A tyrosine in a loop of the target, a DUF4326 domain-containing protein from Actinomycetes, stands out at this site: the framework, CDR1 and CDR3 of the starting nanobody all touch it. All structures and binding outcomes here are computed from models of the complex, and none is measured.

Target sequence, possibly one domain of the protein: MTGEARTPRRVRVTWRHKGGRQPSGVVYVGRPTRWGNPYPVQTYGLNEALRRFREHLRARPDLVADAREVLTGYDLACYCPEGQPCHADEWLTLLNTSQVG

Starting nanobody: QVQLVESGGGPVEAGGSLRLSCAASGRPFSKYDFAWFRQAPGKEREFLSVLSPSGRTISIADSVKGRFTMSRDPAKITVYLQMNGLKPEDTAVYYCAASPVGITQFPEREIMYADWGQGTQVTVSS

In silico complex, binder last:
Amino acid sequence: MTGEARTPRRVRVTWRHKGGRQPSGVVYVGRPTRWGNPYPVQTYGLNEALRRFREHLRARPDLVADAREVLTGYDLACYCPEGQPCHADEWLTLLNTSQVG
Amino acid sequence: QVQLVESGGGPVEAGGSLRLSCAASGRPFSKYDFAWFRQAPGKEREFLSVLSPSGRTISIADSVKGRFTMSRDPAKITVYLQMNGLKPEDTAVYYCAASPVGITQFPEREIMYADWGQGTQVTVSS
Repeated sequence: MTGEARTPRRVRVTWRHKGGRQPSGVVYVGRPTRWGNPYPVQTYGLNEALRRFREHLRARPDLVADAREVLTGYDLACYCPEGQPCHADEWLTLLNTSQVG
Repeated sequence: QVQLVESGGGPVEAGGSLRLSCAASGRPFSKYDFAWFRQAPGKEREFLSVLSPSGRTISIADSVKGRFTMSRDPAKITVYLQMNGLKPEDTAVYYCAASPVGITQFPEREIMYADWGQGTQVTVSS
């Protein structure tokens, strides 16, 4: 309930590469990066794809450890519509949470 | 964020060589892919090459294959671009970029890179 540290956020990929540069401090976490959800929503539906992604993260503590080392502090970009749950939210929950207890 | 500072640019005669440096700081150097891009006046930014964390070249653009080579020095936290056989068309601002996403596909897409340097100018005279 205390004051705000700058908390990394989910951002939607909306920038154009022609005539413009990608902003620094943002990591794209969609497919085909190693941070992407290997369970496509088109195949599984949204809820099942996210459930499988959570299992994927639980089964891969090595992947999560790498993410804590290299992704912490970055905003995370994906193509998912604003307001729709997506795998980037799962990453942000893991990476932004430092609470114990 | 990885802070990236390029250096080593300057004027060079055609046929000459230069080695560019990209000094990195702020995050684990050993976990990132590093790339070089360049942008000539009036042209779009062009991908040149990307190096894996282990020092292996993942990809290199056809336009510079055989002439440009990337390497890294973990002790100095620095990535290099060795440029040989330079031509006037190599004149450009050269940019270093860093990625924590595990580049396997589409290394030429700028979206894959999280951090960028300010660039260093290379000018090749005939």

Residues are numbered sequentially along each chain, without an antibody numbering scheme. The tyrosine is target Tyr74, which lies near a helix bearing Asp66, Glu69 and Val70. The binder's CDR1 meets this helix, while CDR3 covers the target's Val27–Tyr28 strand and Pro32–Trp35 loop. Each variant is made from the working design, the best so far, and compared with it. All mutations are in the binder.

## Variant 1: E110H and Y113N

Swapping in E110H and Y113N is predicted to leave the nanobody a far weaker binder. In CDR3, Glu110 only grazes target His17 and Gly20–Gln22, and Tyr113 hydrogen-bonds through its backbone to target Gln22. The variant yields no reliable model of the complex, and the effects of removing a negative charge and an aromatic ring cannot be separated.

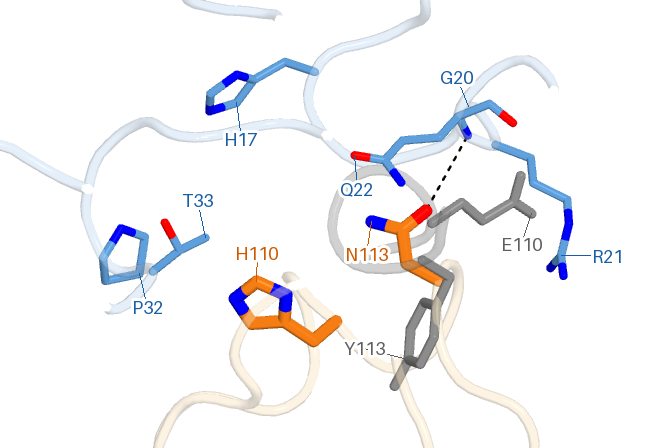
E110H and Y113N near target His17, Arg21, Gln22 and Pro32, with old side chains in gray, new ones in orange and target residues in blue. Only one of the repeated predictions is pictured each time, with dashes for its possible hydrogen bonds; the text counts only contacts that most of the models share.

## Variant 2: Y113W

In the Y113W variant, predicted recognition of the target is poorer. Tryptophan keeps the backbone hydrogen bond to target Gln22 and adds nothing, so the contacts do not explain the decline. The larger ring may fit less well within the binder itself.

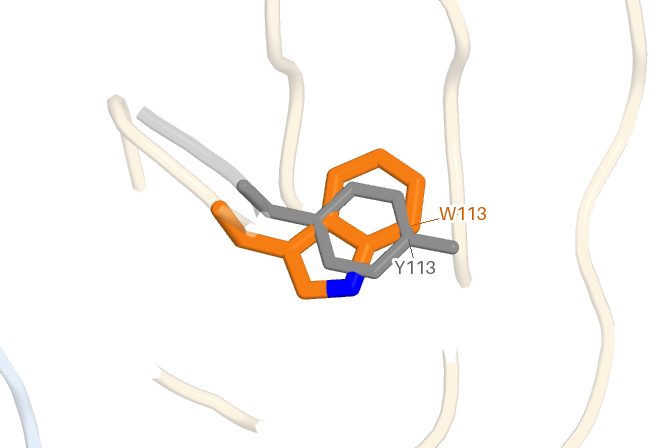
Y113W, with no target residue close enough to be drawn.

## Variant 3: E108D

With E108D, predicted affinity stays about level. Neither glutamate nor the shorter aspartate at this CDR3 position touches the target consistently. A like-charge approach between binder Arg45 and target Arg21 disappears without evident benefit, and the starting nanobody remains the working design.

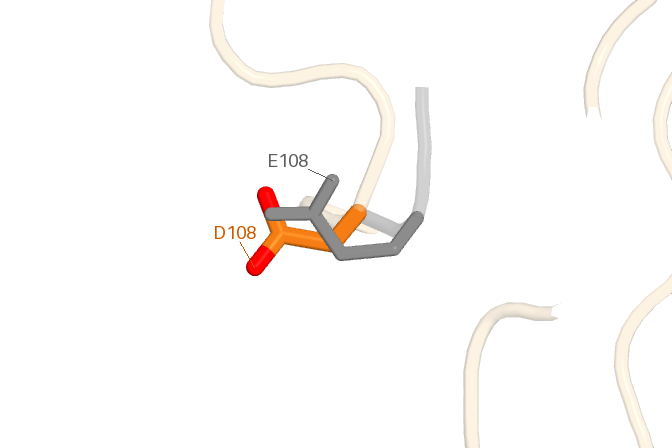
E108D, with no target residue near enough to appear.

## Variant 4: R27K and M112F

Next to the working design, the variant with R27K and M112F is predicted to bind better. In CDR1, Arg27 hydrogen-bonds to the backbone of target Thr72 and rests against Tyr74. Lysine keeps both contacts and also reaches target Val70 and the backbone of Glu69. In CDR3, Met112 touches only target Pro32, whereas phenylalanine spans Tyr28, Pro32 and Thr33, a surface that plausibly suits a broad, flat ring.

The gain comes despite the loss of backbone hydrogen bonds from binder Ile111 to target Gln22 and from binder Ala114 to target Gly25. Either mutation could be responsible, and both are carried forward.

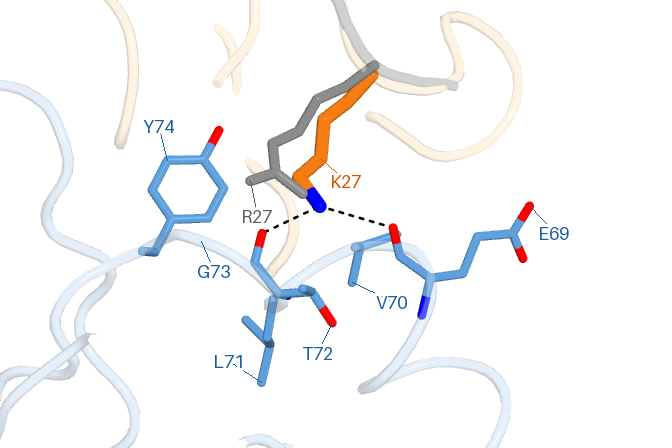
R27K beside target Glu69, Val70, Thr72 and Tyr74.

## Variant 5: V101L

Swapping in V101L is expected to weaken binding sharply. Val101 in CDR3 sits against target Thr33 and Trp35, and its backbone hydrogen-bonds to that of Arg34. With leucine, the binder finds no dependable placement. Both side chains are hydrophobic, which suggests that shape matters: leucine is longer and branches farther from the backbone.

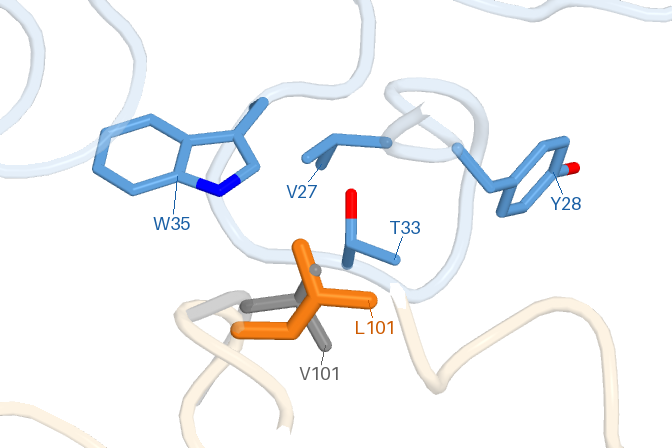
V101L among target Val27, Tyr28, Thr33 and Trp35.

## Variant 6: P28N and V101W

In the variant with P28N and V101W, modeled recognition is far poorer. The mutations replace a rigid CDR1 proline lying against target Glu69 and put a bulky indole where valine meets target Thr33 and Trp35. No convincing complex results. Crowding at position 101 would agree with the leucine result, but losing the proline may also contribute.

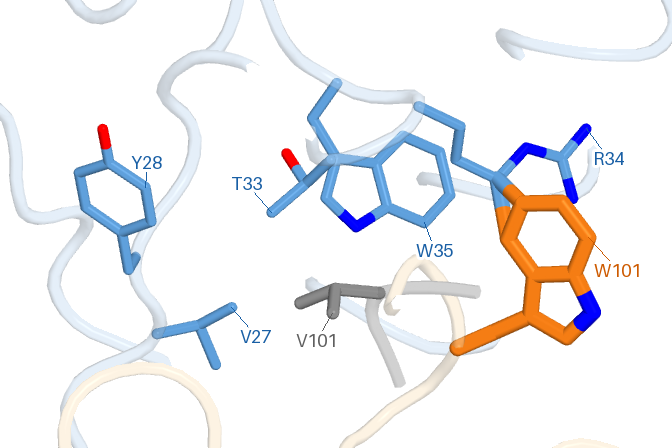
V101W near target Thr33, Arg34 and Trp35.

## Variant 7: F112L

With F112L, predicted affinity falls. Leucine retains the contact with target Tyr28 but loses those that phenylalanine makes with Pro32 and Thr33. Hydrophobicity alone appears insufficient here, and the side chain probably has to span both strand and loop.

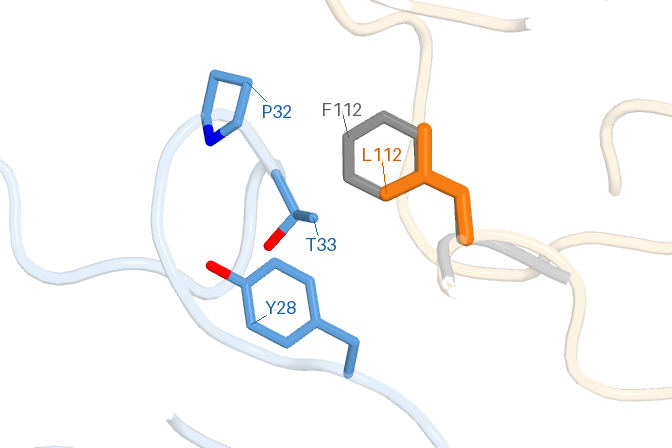
F112L facing target Tyr28, Pro32 and Thr33.

## Variant 8: V101L and F112Y

Compared with the working design, the variant with V101L and F112Y is predicted to bind much worse. It has no trustworthy binding geometry, so the fate of the contacts with target Tyr28 and the Pro32–Trp35 loop is unclear. V101L has a similarly large effect alone, leaving open whether position 112 tolerates the added hydroxyl.

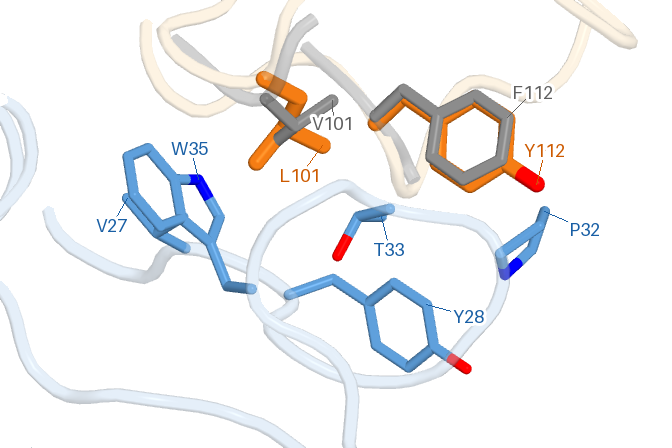
V101L and F112Y with target Tyr28, Pro32, Thr33 and Trp35.

## Variant 9: Y32A and F106A

Swapping in Y32A and F106A leaves a far weaker binder in the prediction. Tyr32 in CDR1 hydrogen-bonds to target Tyr74 and the backbone of Val70, while Phe106 in CDR3 only brushes target Pro32. With both rings removed, the model settles on no clear complex. Tyr32 has more direct contact to lose, but either ring could support the shape of the binder's loops.

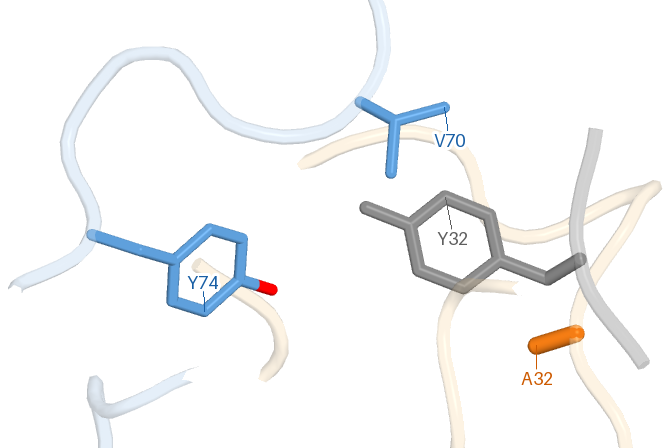
Y32A beside target Val70 and Tyr74.

## Variant 10: K27R and V101T

In the variant with K27R and V101T, computed recognition is poorer. The restored arginine keeps the contacts with target Thr72 and Tyr74, but hydrogen-bonds to the backbone of Val70 instead of Glu69 and no longer packs against Val70. Threonine, shaped much like valine, preserves the contacts with target Thr33, Arg34 and Trp35. The cost could come from the altered CDR1 packing, from a polar hydroxyl near Trp35, or from both.

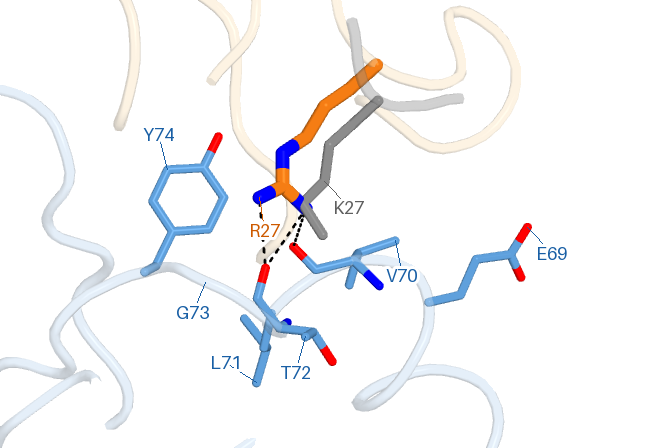
K27R alongside target Glu69, Val70, Thr72 and Tyr74.

## Variant 11: A114Y

With A114Y, predicted affinity goes down. Ala114 in CDR3 lies against target Val27 and Tyr74. Tyrosine keeps Val27, trades Tyr74 for Val70 and Leu71, and hydrogen-bonds to Trp35 and the backbone of Tyr28. Hydrogen bonds also form from binder Gln1 to target Tyr74 and from the binder's Pro100 backbone to target Arg34.

However, binder Lys27 loses its bond to target Thr72, and binder Lys31 stops packing against target Glu69 and Val70. The ring may gain its contacts at the expense of CDR1's fit.

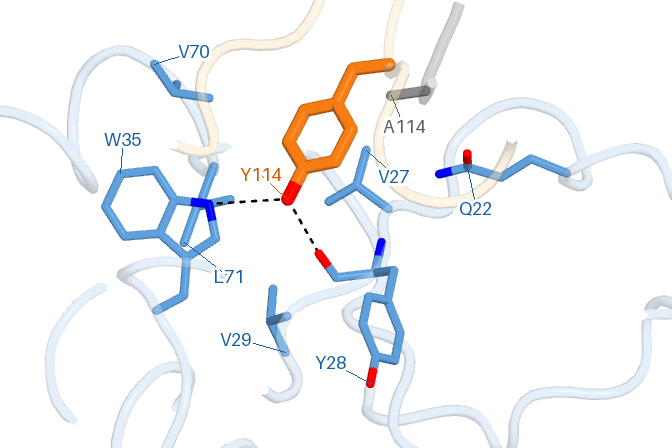
A114Y among target Val27, Tyr28, Trp35, Val70 and Leu71.

## Variant 12: A114L

Next to the working design, the A114L variant is expected to bind far worse. Replacing the methyl group that meets target Val27 and Tyr74 leaves no credible docked arrangement. Both larger residues tried here fare worse than alanine, suggesting limited room. Size does not explain why tyrosine is the less costly, though its flat shape and hydrogen bonds may partly compensate.

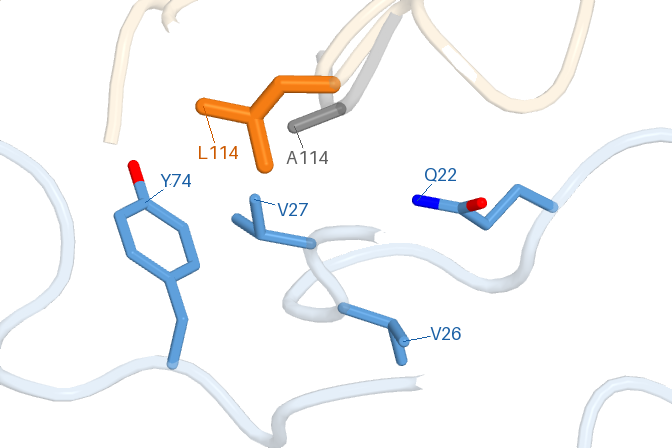
A114L near target Gln22, Val26, Val27 and Tyr74.

## Variant 13: F106Y and I111V

Swapping in F106Y and I111V is predicted to give a weaker binder. Position 106 remains in marginal contact with target Pro32. Ile111 in CDR3 nestles against target Val13, Tyr28 and Tyr79, whereas the shorter valine reaches only Tyr28. Reduced hydrophobic packing is the likelier cause, although neither mutation is tested alone.

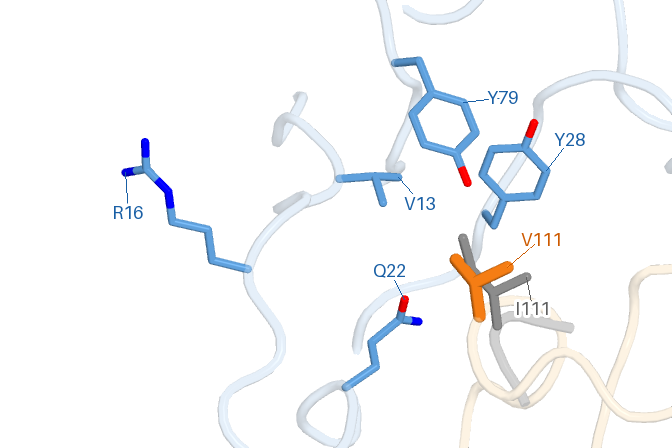
I111V with target Val13, Tyr28 and Tyr79.

## Variant 14: V101Q

In the V101Q variant, predicted recognition is much poorer. Glutamine still touches target Thr33 and Trp35, and adds packing with Val27 and a hydrogen bond to the Tyr28 backbone. But the backbone bond to target Arg34 is lost, as is that from binder Pro100 to target Trp35. As with leucine, a longer side chain may keep this stretch of CDR3 from seating against the target loop.

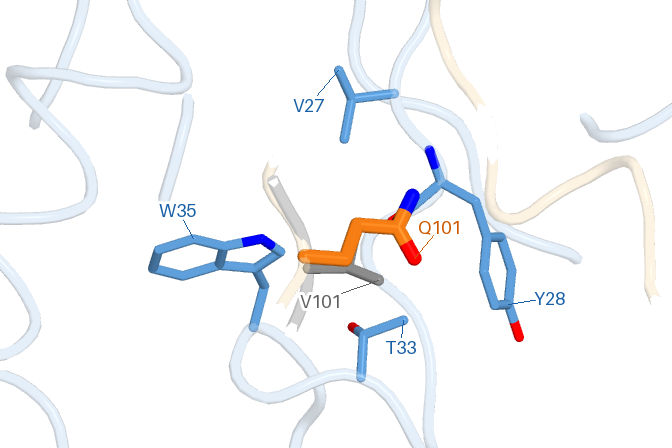
V101Q beside target Val27, Tyr28, Thr33 and Trp35.

## Variant 15: F112V

With F112V, computed affinity drops steeply. Valine replaces the ring spanning target Tyr28, Pro32 and Thr33, and the binder no longer docks in a well-defined way. The order of phenylalanine, then leucine, then valine is consistent with a need for reach across this surface.

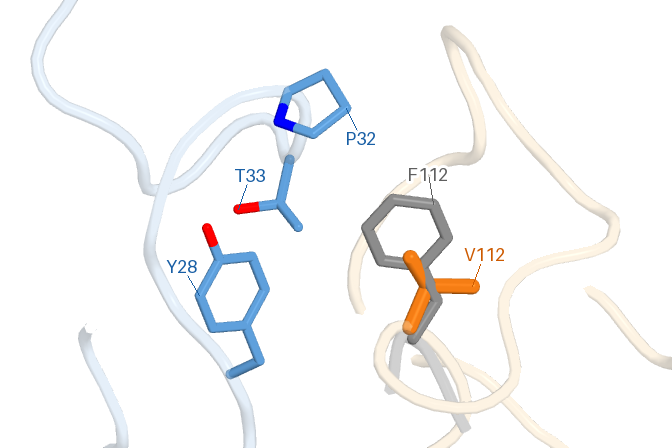
F112V opposite target Tyr28, Pro32 and Thr33.

## Variant 16: Y32H

Relative to the working design, the Y32H variant is predicted to bind better. The smaller histidine gives up tyrosine's hydrogen bonds to target Val70 and Tyr74 and simply packs against Val70. Binder Lys27 loses its bond to the target's Glu69 backbone, while Glu44 in the binder framework gains a salt bridge to target Lys18. The local contacts do not explain the gain, which may reflect a small shift of the whole binder. Y32H joins the working design.

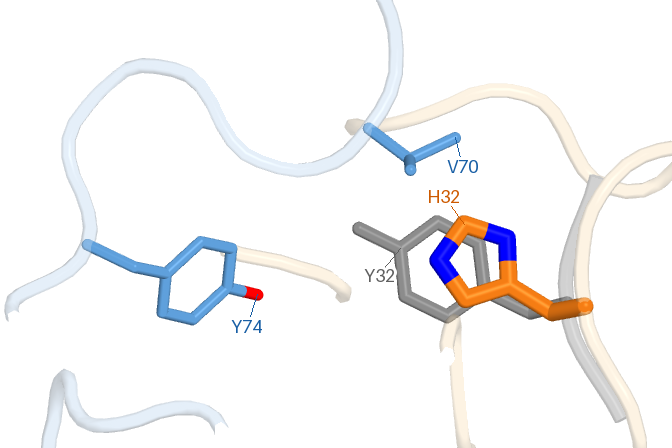
Y32H next to target Val70 and Tyr74.

## Variant 17: G102R

Swapping in G102R is expected to leave a much weaker binder. Gly102 in CDR3 makes only glancing contact with target Arg34, and the arginine variant produces no reliable complex. Repulsion from Arg34, added bulk and the loss of glycine's backbone freedom are all possible causes.

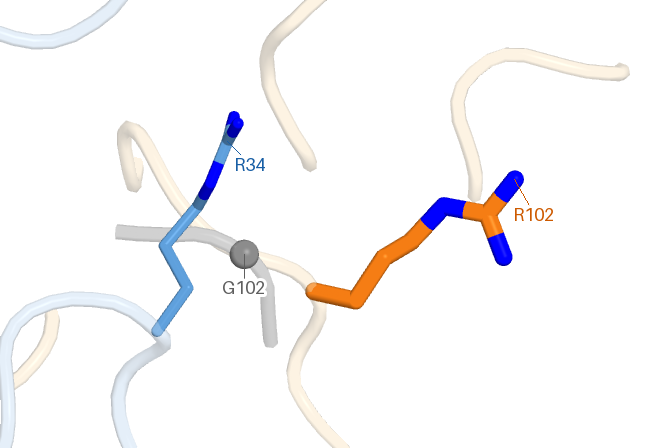
G102R near target Arg34.

## The resulting design

The best design overall carries R27K, Y32H and M112F. It is predicted to bind better than the starting nanobody, with moderate confidence in the modeled interface.

Final sequence: QVQLVESGGGPVEAGGSLRLSCAASGKPFSKHDFAWFRQAPGKEREFLSVLSPSGRTISIADSVKGRFTMSRDPAKITVYLQMNGLKPEDTAVYYCAASPVGITQFPEREIFYADWGQGTQVTVSS

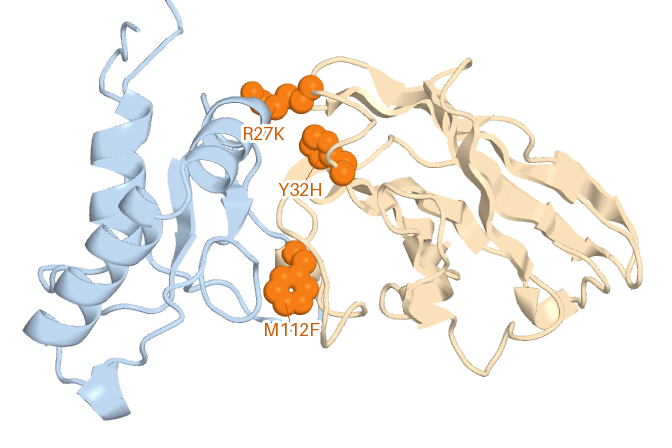
The whole final complex, with the target in pale blue, the binder in pale orange and the side chains that differ from the start as orange spheres.

## What the predictions favor

In CDR3, the predictions favor closely fitted hydrophobic side chains. Binder position 101 suits a compact valine against target Thr33 and Trp35, which lets it and Pro100 hydrogen-bond to the target loop through their backbones. Position 112 suits a phenylalanine spanning target Tyr28, Pro32 and Thr33. Position 111 probably needs the reach of isoleucine toward target Val13, Trp15, Tyr28 and Tyr79. Alanine is preferred at 114, beside target Tyr74, and glycine over arginine at 102.

In CDR1, the favored design places Lys27 against target Val70, Thr72 and Tyr74, and His32 against Val70, although the lysine's own contribution is not isolated. Binder Lys31 forms salt bridges with target Asp66 and Glu69, and Asp115 in CDR3 hydrogen-bonds to target Tyr74. Both are present from start to finish but untested by mutation.

The predictions argue against longer side chains at binder positions 101 and 114, smaller aliphatic ones at 112, arginine at 102 and tryptophan at 113. They also caution against adding contacts for their own sake, since both V101Q and A114Y gain new ones while disrupting others and lowering predicted affinity.